# Reading an antibody interface with Protein C10, swap by swap

The target is Protein C10 from Chironomini: MSHSINLETTRSILIDILKAITLPENSKRINDAKSASGKETIKFFQNVFPIVMEIQMQVVTKYGFAGREGLVLYEQLVREFENTDQEIARLREQIRQNYLPPMSSGSSPDILI

The starting antibody Fv, with VH and VL each numbered sequentially: VH: EVQLVESGGGLVQPGGSLRLSCAASGLTISNYRMRWVRQAPGKGLEWVSLISTSGSANYADSVKGRFIISRHNSKNILYLQMNSLRAEDTAVYFCARNMFFYGSDVWGQGTAVTVSA VL: DIQLTQSPSFLSASVGDRVTITCRASQGEHIYLAWYQQKPGRAPKLLIYAVVFLNSGVPSRFSGSGSGTVFTLTISSLQPEDFATYYCQQLSRRRDTFGQGTKLEIK

This is the structural model for those sequences.
């Protein structure tokens, strides 16, 4: 019913996501989609985000966060830890670096995933 | 089936107060960012307020200091306390769930507020 | 604060026409831009989320696109049920912004 996680579980989920994104099969899918997208932000939304979101959903489902609703709830909970724990913030940045386009300005918009 | 139902609208004099409710079924309000959006007669949609999963609130400048968004987690109800009401607050008020990447996917049908002498 | 300006404010078109509605953001990169359809006396209905993705149950004649600060909603072959007002929305953690709306009327 209630979906709550503690810091240790949050860290485990993030490590599992990073492992999943870097698996050879998934890494190839992501890299192929990035290549097809070039540097255009909208093409990244079309090509890369669905792959990464699918991978993240598969991981977080194992922790009780199913579907679109589960992924959104997970992100809200993780963001609370990200604000207060440097290791969580570092893991989140590492994960995002696998699929976000290079930053062309100083600050990026508020991105949920 | 996920549903939001607003209530508590009505006719009130300028300077008065009114509390709107948004009852949820099929979703737990405290798991999501929730919003109030209003629409004056013949006008467009205007964002009013939001409440985050942690309970932090944000307001449009036009209502800040007069409106208070809150929720009751065990009753699964979102509230909008409206104080110091003005004629320009006359609108249909909607509550909505925000799913960020997935947009505002669930809306109530709205409750009408009329502020008139 | 981000302002969203839609154009045109009013559009008259015939069944079968291709219609394009534009939403221009005053600044910034907006990957959480959504499009809504609203009929009189009803709540808004989500059509497009994250600039380009069709919400479940929305007909494939609707599509979204964007580049820079300019975003478009396209209806490839207008149907009678598409006559409504359309809104773009930018979602953020601290506030939302809506465009002023585009009313699509039958010619």

Every structure and binding effect described here is a computational prediction, and none has been measured in a lab.

## 1. VH Y102N + VL N55K

Here VH Y102N + VL N55K sharply lowers predicted binding. In the starting design, our first incumbent, VH Tyr102 in CDR-H3 rests against the target's Met53, Arg68 and Val72, while VL Asn55 in CDR-L2 only grazes Arg68. The variant cannot be placed reliably on the target. A small, polar asparagine probably covers that greasy patch poorly, and the lysine may add repulsion near Arg68.

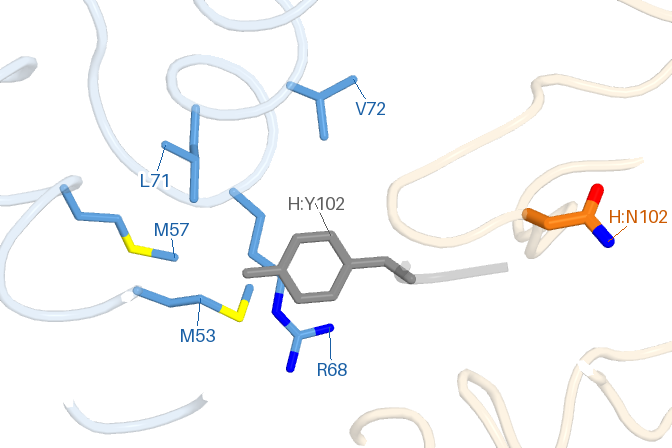
VH Y102N laid onto the earlier pose, with the old side chain gray, the new one orange, and target Met53, Arg68 and Val72 among the blue residues. Throughout, dashed lines are the polar contacts of just the one model drawn; a bond that most other predictions lack is treated as absent in the text.

## 2. VH N31G + VL Y32G

What VH N31G + VL Y32G does to predicted binding is reduce it drastically. VH Asn31 in CDR-H1 touches the target's Leu73. VL Tyr32 in CDR-L1 lies along the target's tail, from Asp110 to Leu112, and hydrogen-bonds to the Leu112 backbone. With two glycines, no convincing complex emerges, perhaps because both side chains vanish and both loops loosen.

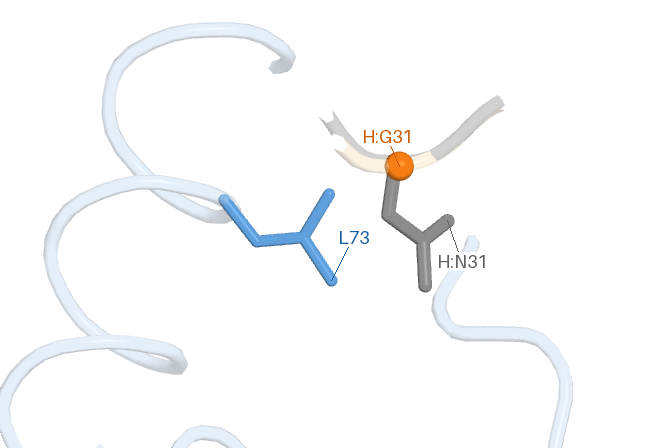
VH N31G laid onto the earlier pose, beside target Leu73.

## 3. VH T53I + VH Y102K

In our computational screen, VH T53I + VH Y102K weakens binding greatly. VH Thr53 in CDR-H2 normally meets the target's Gln76, but the variant's position is too uncertain to read new contacts. This is the second steep drop involving VH Tyr102. Lysine lacks a broad ring and would bring positive charge toward the target's Arg68, though the isoleucine may share the blame.

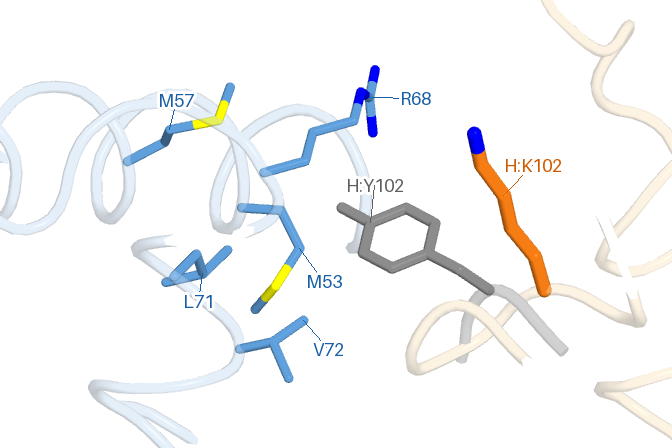
VH Y102K near target Met53, Arg68 and Val72.

## 4. VH T53N + VH M99W

With VH T53N + VH M99W in place, predicted binding is far weaker than for the incumbent. VH Met99 in CDR-H3 fits against the target's Arg68, Glu69 and Val72, and the variant has no dependable binding mode. Methionine can bend to suit a surface, whereas tryptophan is large and rigid, so crowding is plausible. The swap facing the target's Gln76 cannot be judged separately.

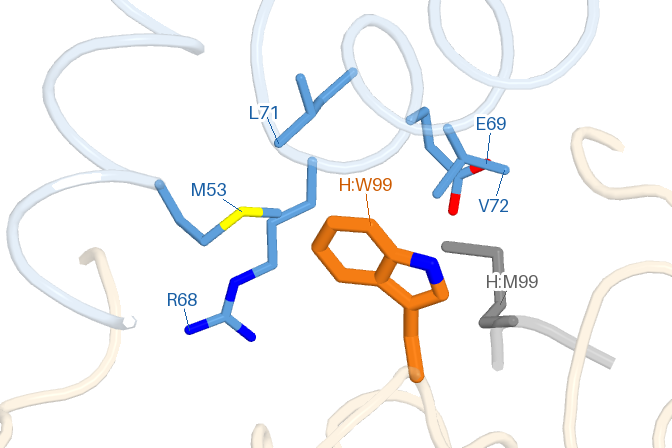
VH M99W among target Arg68, Glu69 and Val72.

## 5. VH Y32R + VL R93D

For VH Y32R + VL R93D, the affinity forecast is a steep decline. VH Tyr32 in CDR-H1 leans on the target's Glu69. VL Arg93 in CDR-L3 forms a salt bridge and a backbone hydrogen bond with the target's Asp110, while lying close to the like-charged Arg79.

The swaps might look electrostatically helpful, yet no trustworthy arrangement results. Aspartate may be repelled by Asp110, and arginine may be a poor substitute for a ring against Glu69.

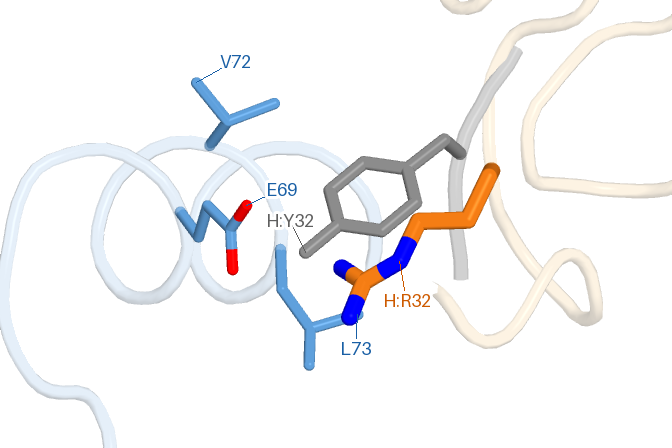
VH Y32R laid onto the earlier pose, near target Glu69, Val72 and Leu73.

## 6. VH Y32F + VL H30L

As a result of VH Y32F + VL H30L, predicted affinity increases. VH Phe32 keeps the contact with the target's Glu69, suggesting that the hydroxyl is dispensable. VL position 30 in CDR-L1 has no lasting target contact as either histidine or leucine. Nearby in VH, Thr28 gains a hydrogen bond to the backbone of the target's Met1, but these small changes do not clearly explain the gain. Both swaps carry forward in the new incumbent.

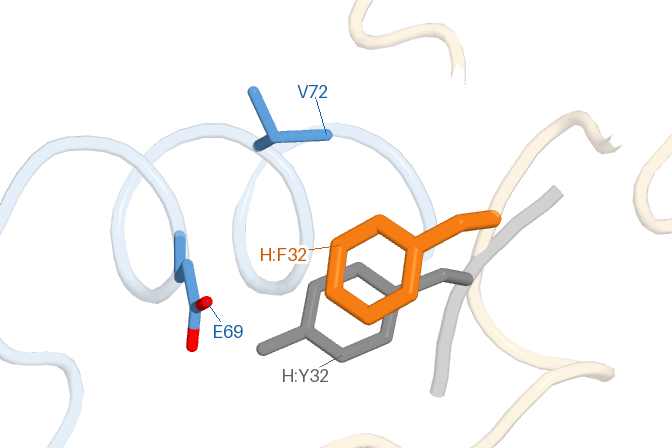
VH Y32F beside target Glu69 and Val72.

## 7. VH M99W + VL I31M

Here VH M99W + VL I31M cuts predicted binding severely. The incumbent holds VH Met99 against the target's Arg68, Glu69 and Val72, and VL Ile31 in CDR-L1 against its Phe45. The variant again finds no credible fit. Tryptophan has now accompanied a large loss with two different partners, which strengthens the suspicion that it is too bulky here.

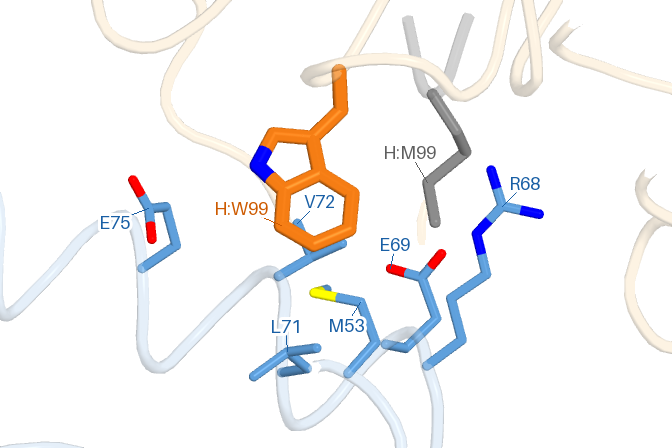
VH M99W near target Met53, Arg68, Glu69 and Val72.

## 8. VH F100L + VH Y102F

What VH F100L + VH Y102F does to predicted binding is essentially nothing. VH Leu100 in CDR-H3 inherits the contact with the target's Ile113. VH Phe102 keeps the target's Arg68 and Val72 and adds Met53 and Leu112, while VH Met99 loses Arg68. Set beside designs 1 and 3, this suggests that the ring at VH 102 matters more than its hydroxyl. The incumbent stays.

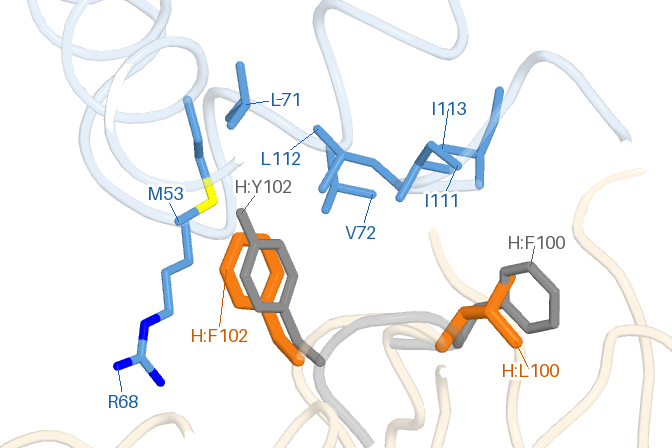
VH Y102F + VH F100L with target Met53, Arg68, Val72, Leu112 and Ile113.

## 9. VH F32Y + VH F101P

In our computational screen, VH F32Y + VH F101P weakens binding. The restored VH Tyr32 only skims the target's Glu69 and Gln76, and the hydrogen bond from VH Thr28 disappears. In CDR-H3, VH Phe101 sits against the target's Phe49, whereas proline touches Ile113 instead. Losing that aromatic pairing and constraining the loop could both hurt, but the swaps are not separated.

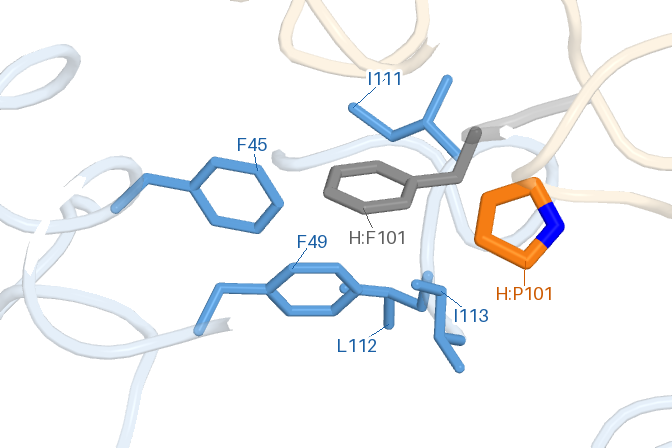
VH F101P with target Phe45, Phe49 and Ile113.

## 10. VH F100G + VL Y32R

With VH F100G + VL Y32R in place, predicted binding is stronger than for the incumbent. By now VL Tyr32 only brushes the target's Ile111. Arginine packs against the target's Ile113, which VH position 100 largely releases on becoming glycine. VH Phe101 also picks up the target's Tyr99.

The swaps may cooperate, with glycine clearing room for arginine's long side chain to reach the end of the tail. Both join the incumbent.

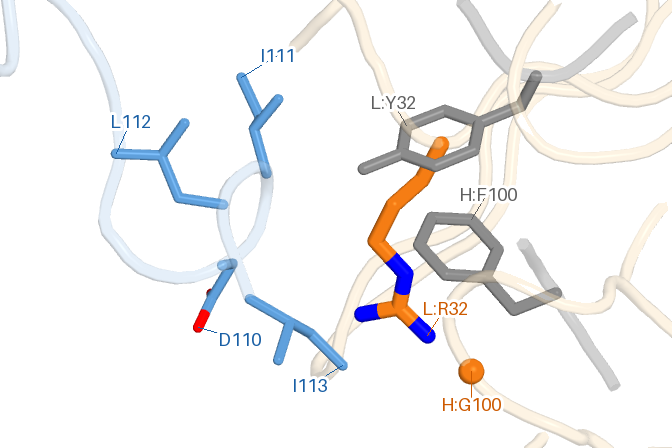
VL Y32R + VH F100G beside the target's tail, Asp110 to Ile113.

## 11. VL L30T + VL V52L

For VL L30T + VL V52L, the affinity forecast is a decline. VL Leu30 now touches the target's Ile111, and threonine keeps that contact while adding a hydrogen bond to its backbone. In CDR-L2, VL Val52 meets the target's Ile42 and Gln46, but leucine retains only Gln46. VH Phe101 also loses the target's Phe45. The lost hydrophobic packing may outweigh the new bond.

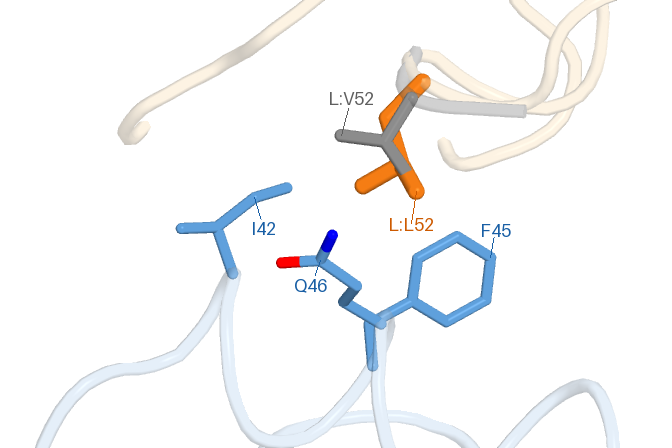
VL V52L near target Ile42, Phe45 and Gln46.

## 12. VH R33S + VH Y102F

As a result of VH R33S + VH Y102F, predicted affinity decreases. VH Arg33 in CDR-H1 packs against the target's Gln76 and makes a backbone hydrogen bond to it, while serine holds no stable contact. VH Phe102 keeps the target's Arg68 and Val72 and adds Leu71. Farther away, VL Arg94 loses its salt bridge to the target's Asp110. Because VH Y102F appeared tolerated in design 8, the short serine is the likelier cause.

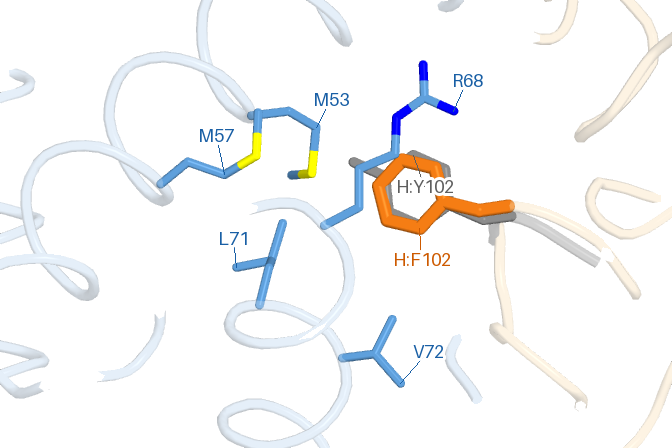
VH Y102F with target Arg68, Leu71 and Val72.

## 13. VL I31Y + VL R93F

Here VL I31Y + VL R93F raises predicted binding. VL Tyr31 keeps isoleucine's contacts with the target's Phe45 and Leu100 and extends to Ile113. VL Phe93 gives up the salt bridge to the target's Asp110 and a hydrogen bond to Asn83, but retains the backbone bond to Asp110 and lies against Arg79 and Glu80. VH Phe101 trades the target's Phe45 and Tyr99 for Met53 and Leu71.

A neutral ring at VL 93 plausibly relieves repulsion from Arg79 without aspartate's conflict with Asp110, while tyrosine covers more hydrophobic surface. The pair becomes the incumbent.

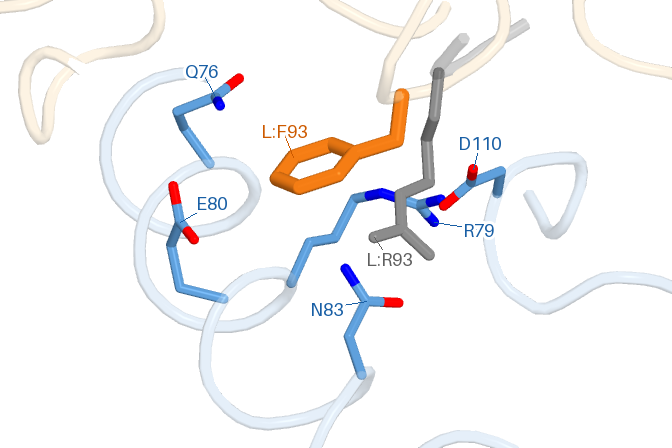
VL R93F among target Arg79, Glu80, Asn83 and Asp110.

## 14. VL E29I + VL Y31I

What VL E29I + VL Y31I does to predicted binding is reduce it. VL Glu29 in CDR-L1 rests on the target's Met103 and hydrogen-bonds to Ser104 and Ser107. Isoleucine cannot form those side-chain bonds and loses steady contact. The restored VL Ile31 holds only the target's Phe45, and the antibody shifts on the target. Both swaps probably loosen the grip on the loop leading into the tail.

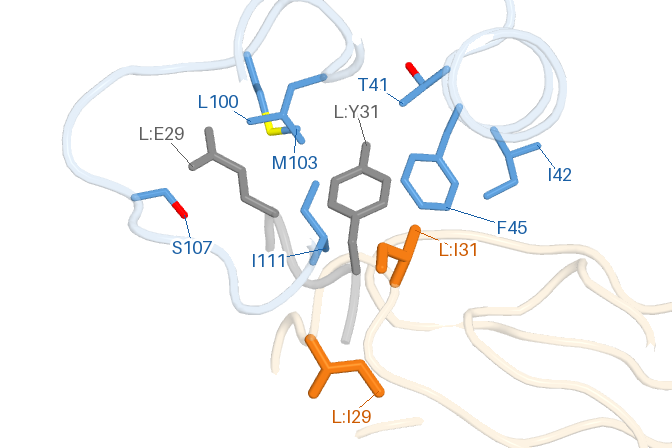
VL Y31I + VL E29I with target Phe45, Leu100, Met103 and Ser107.

## 15. VH S30G + VH F101I

In our computational screen, VH S30G + VH F101I weakens binding. Glycine drops the faint contact that VH Ser30 in CDR-H1 makes with the target's Met1 and Ser2. VH Ile101 keeps the target's Phe49 and Ile113 but misses Met53 and Leu71, and VL Arg32 loses a salt bridge to the target's Glu75. As with proline, a smaller residue at VH 101 seems unable to fill the ring's space.

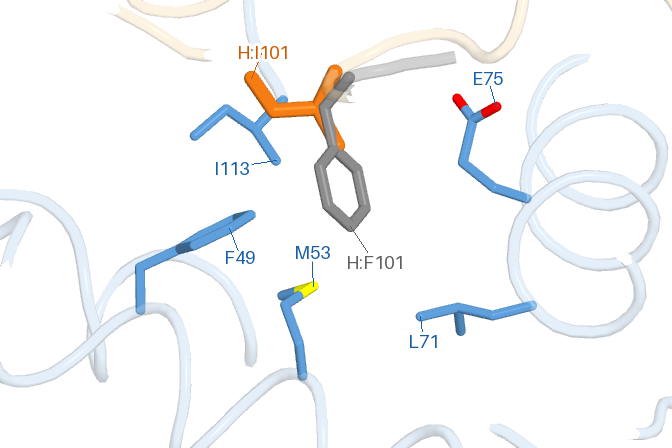
VH F101I with target Phe49, Met53, Leu71 and Ile113.

## What this target wants

Design 13 is the best overall, with a confidently modelled interface and far better predicted binding than the start. It carries VH Y32F + VH F100G + VL H30L + VL I31Y + VL Y32R + VL R93F.

Its sequence: VH: EVQLVESGGGLVQPGGSLRLSCAASGLTISNFRMRWVRQAPGKGLEWVSLISTSGSANYADSVKGRFIISRHNSKNILYLQMNSLRAEDTAVYFCARNMGFYGSDVWGQGTAVTVSA VL: DIQLTQSPSFLSASVGDRVTITCRASQGELYRLAWYQQKPGRAPKLLIYAVVFLNSGVPSRFSGSGSGTVFTLTISSLQPEDFATYYCQQLSFRRDTFGQGTKLEIK

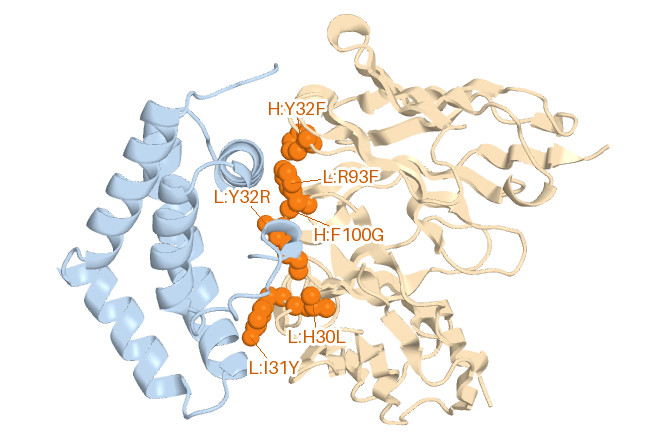
The final complex, with the target pale blue, the binder pale orange, and side chains that differ from the start as orange spheres.

Swaps were tested in pairs, so single-position preferences are inferences. Against the target's helices, the predictions favor phenylalanine at VH 101 for Phe49, Met53 and Leu71, an aromatic ring at VH 102 for Arg68 and Val72, and flexible methionine at VH 99. VH Phe32 and VH Arg97 meet the target's Glu69, and VH Arg33 meets Gln76. VL Val52 and VL Phe53 cover the stretch from the target's Ile42 to Pro50.

Around the target's tail, they favor a hydrogen-bonding glutamate at VL 29, leucine at VL 30, tyrosine at VL 31, and arginine at VL 32 paired with glycine at VH 100. A neutral ring suits VL 93, with neighboring VL Arg94 supplying the salt bridge to the target's Asp110.

The predictions argue against tryptophan at VH 99, smaller side chains at VH 101 or VH 33, asparagine or lysine at VH 102, glycine at VL 32, and negative charge at VL 93.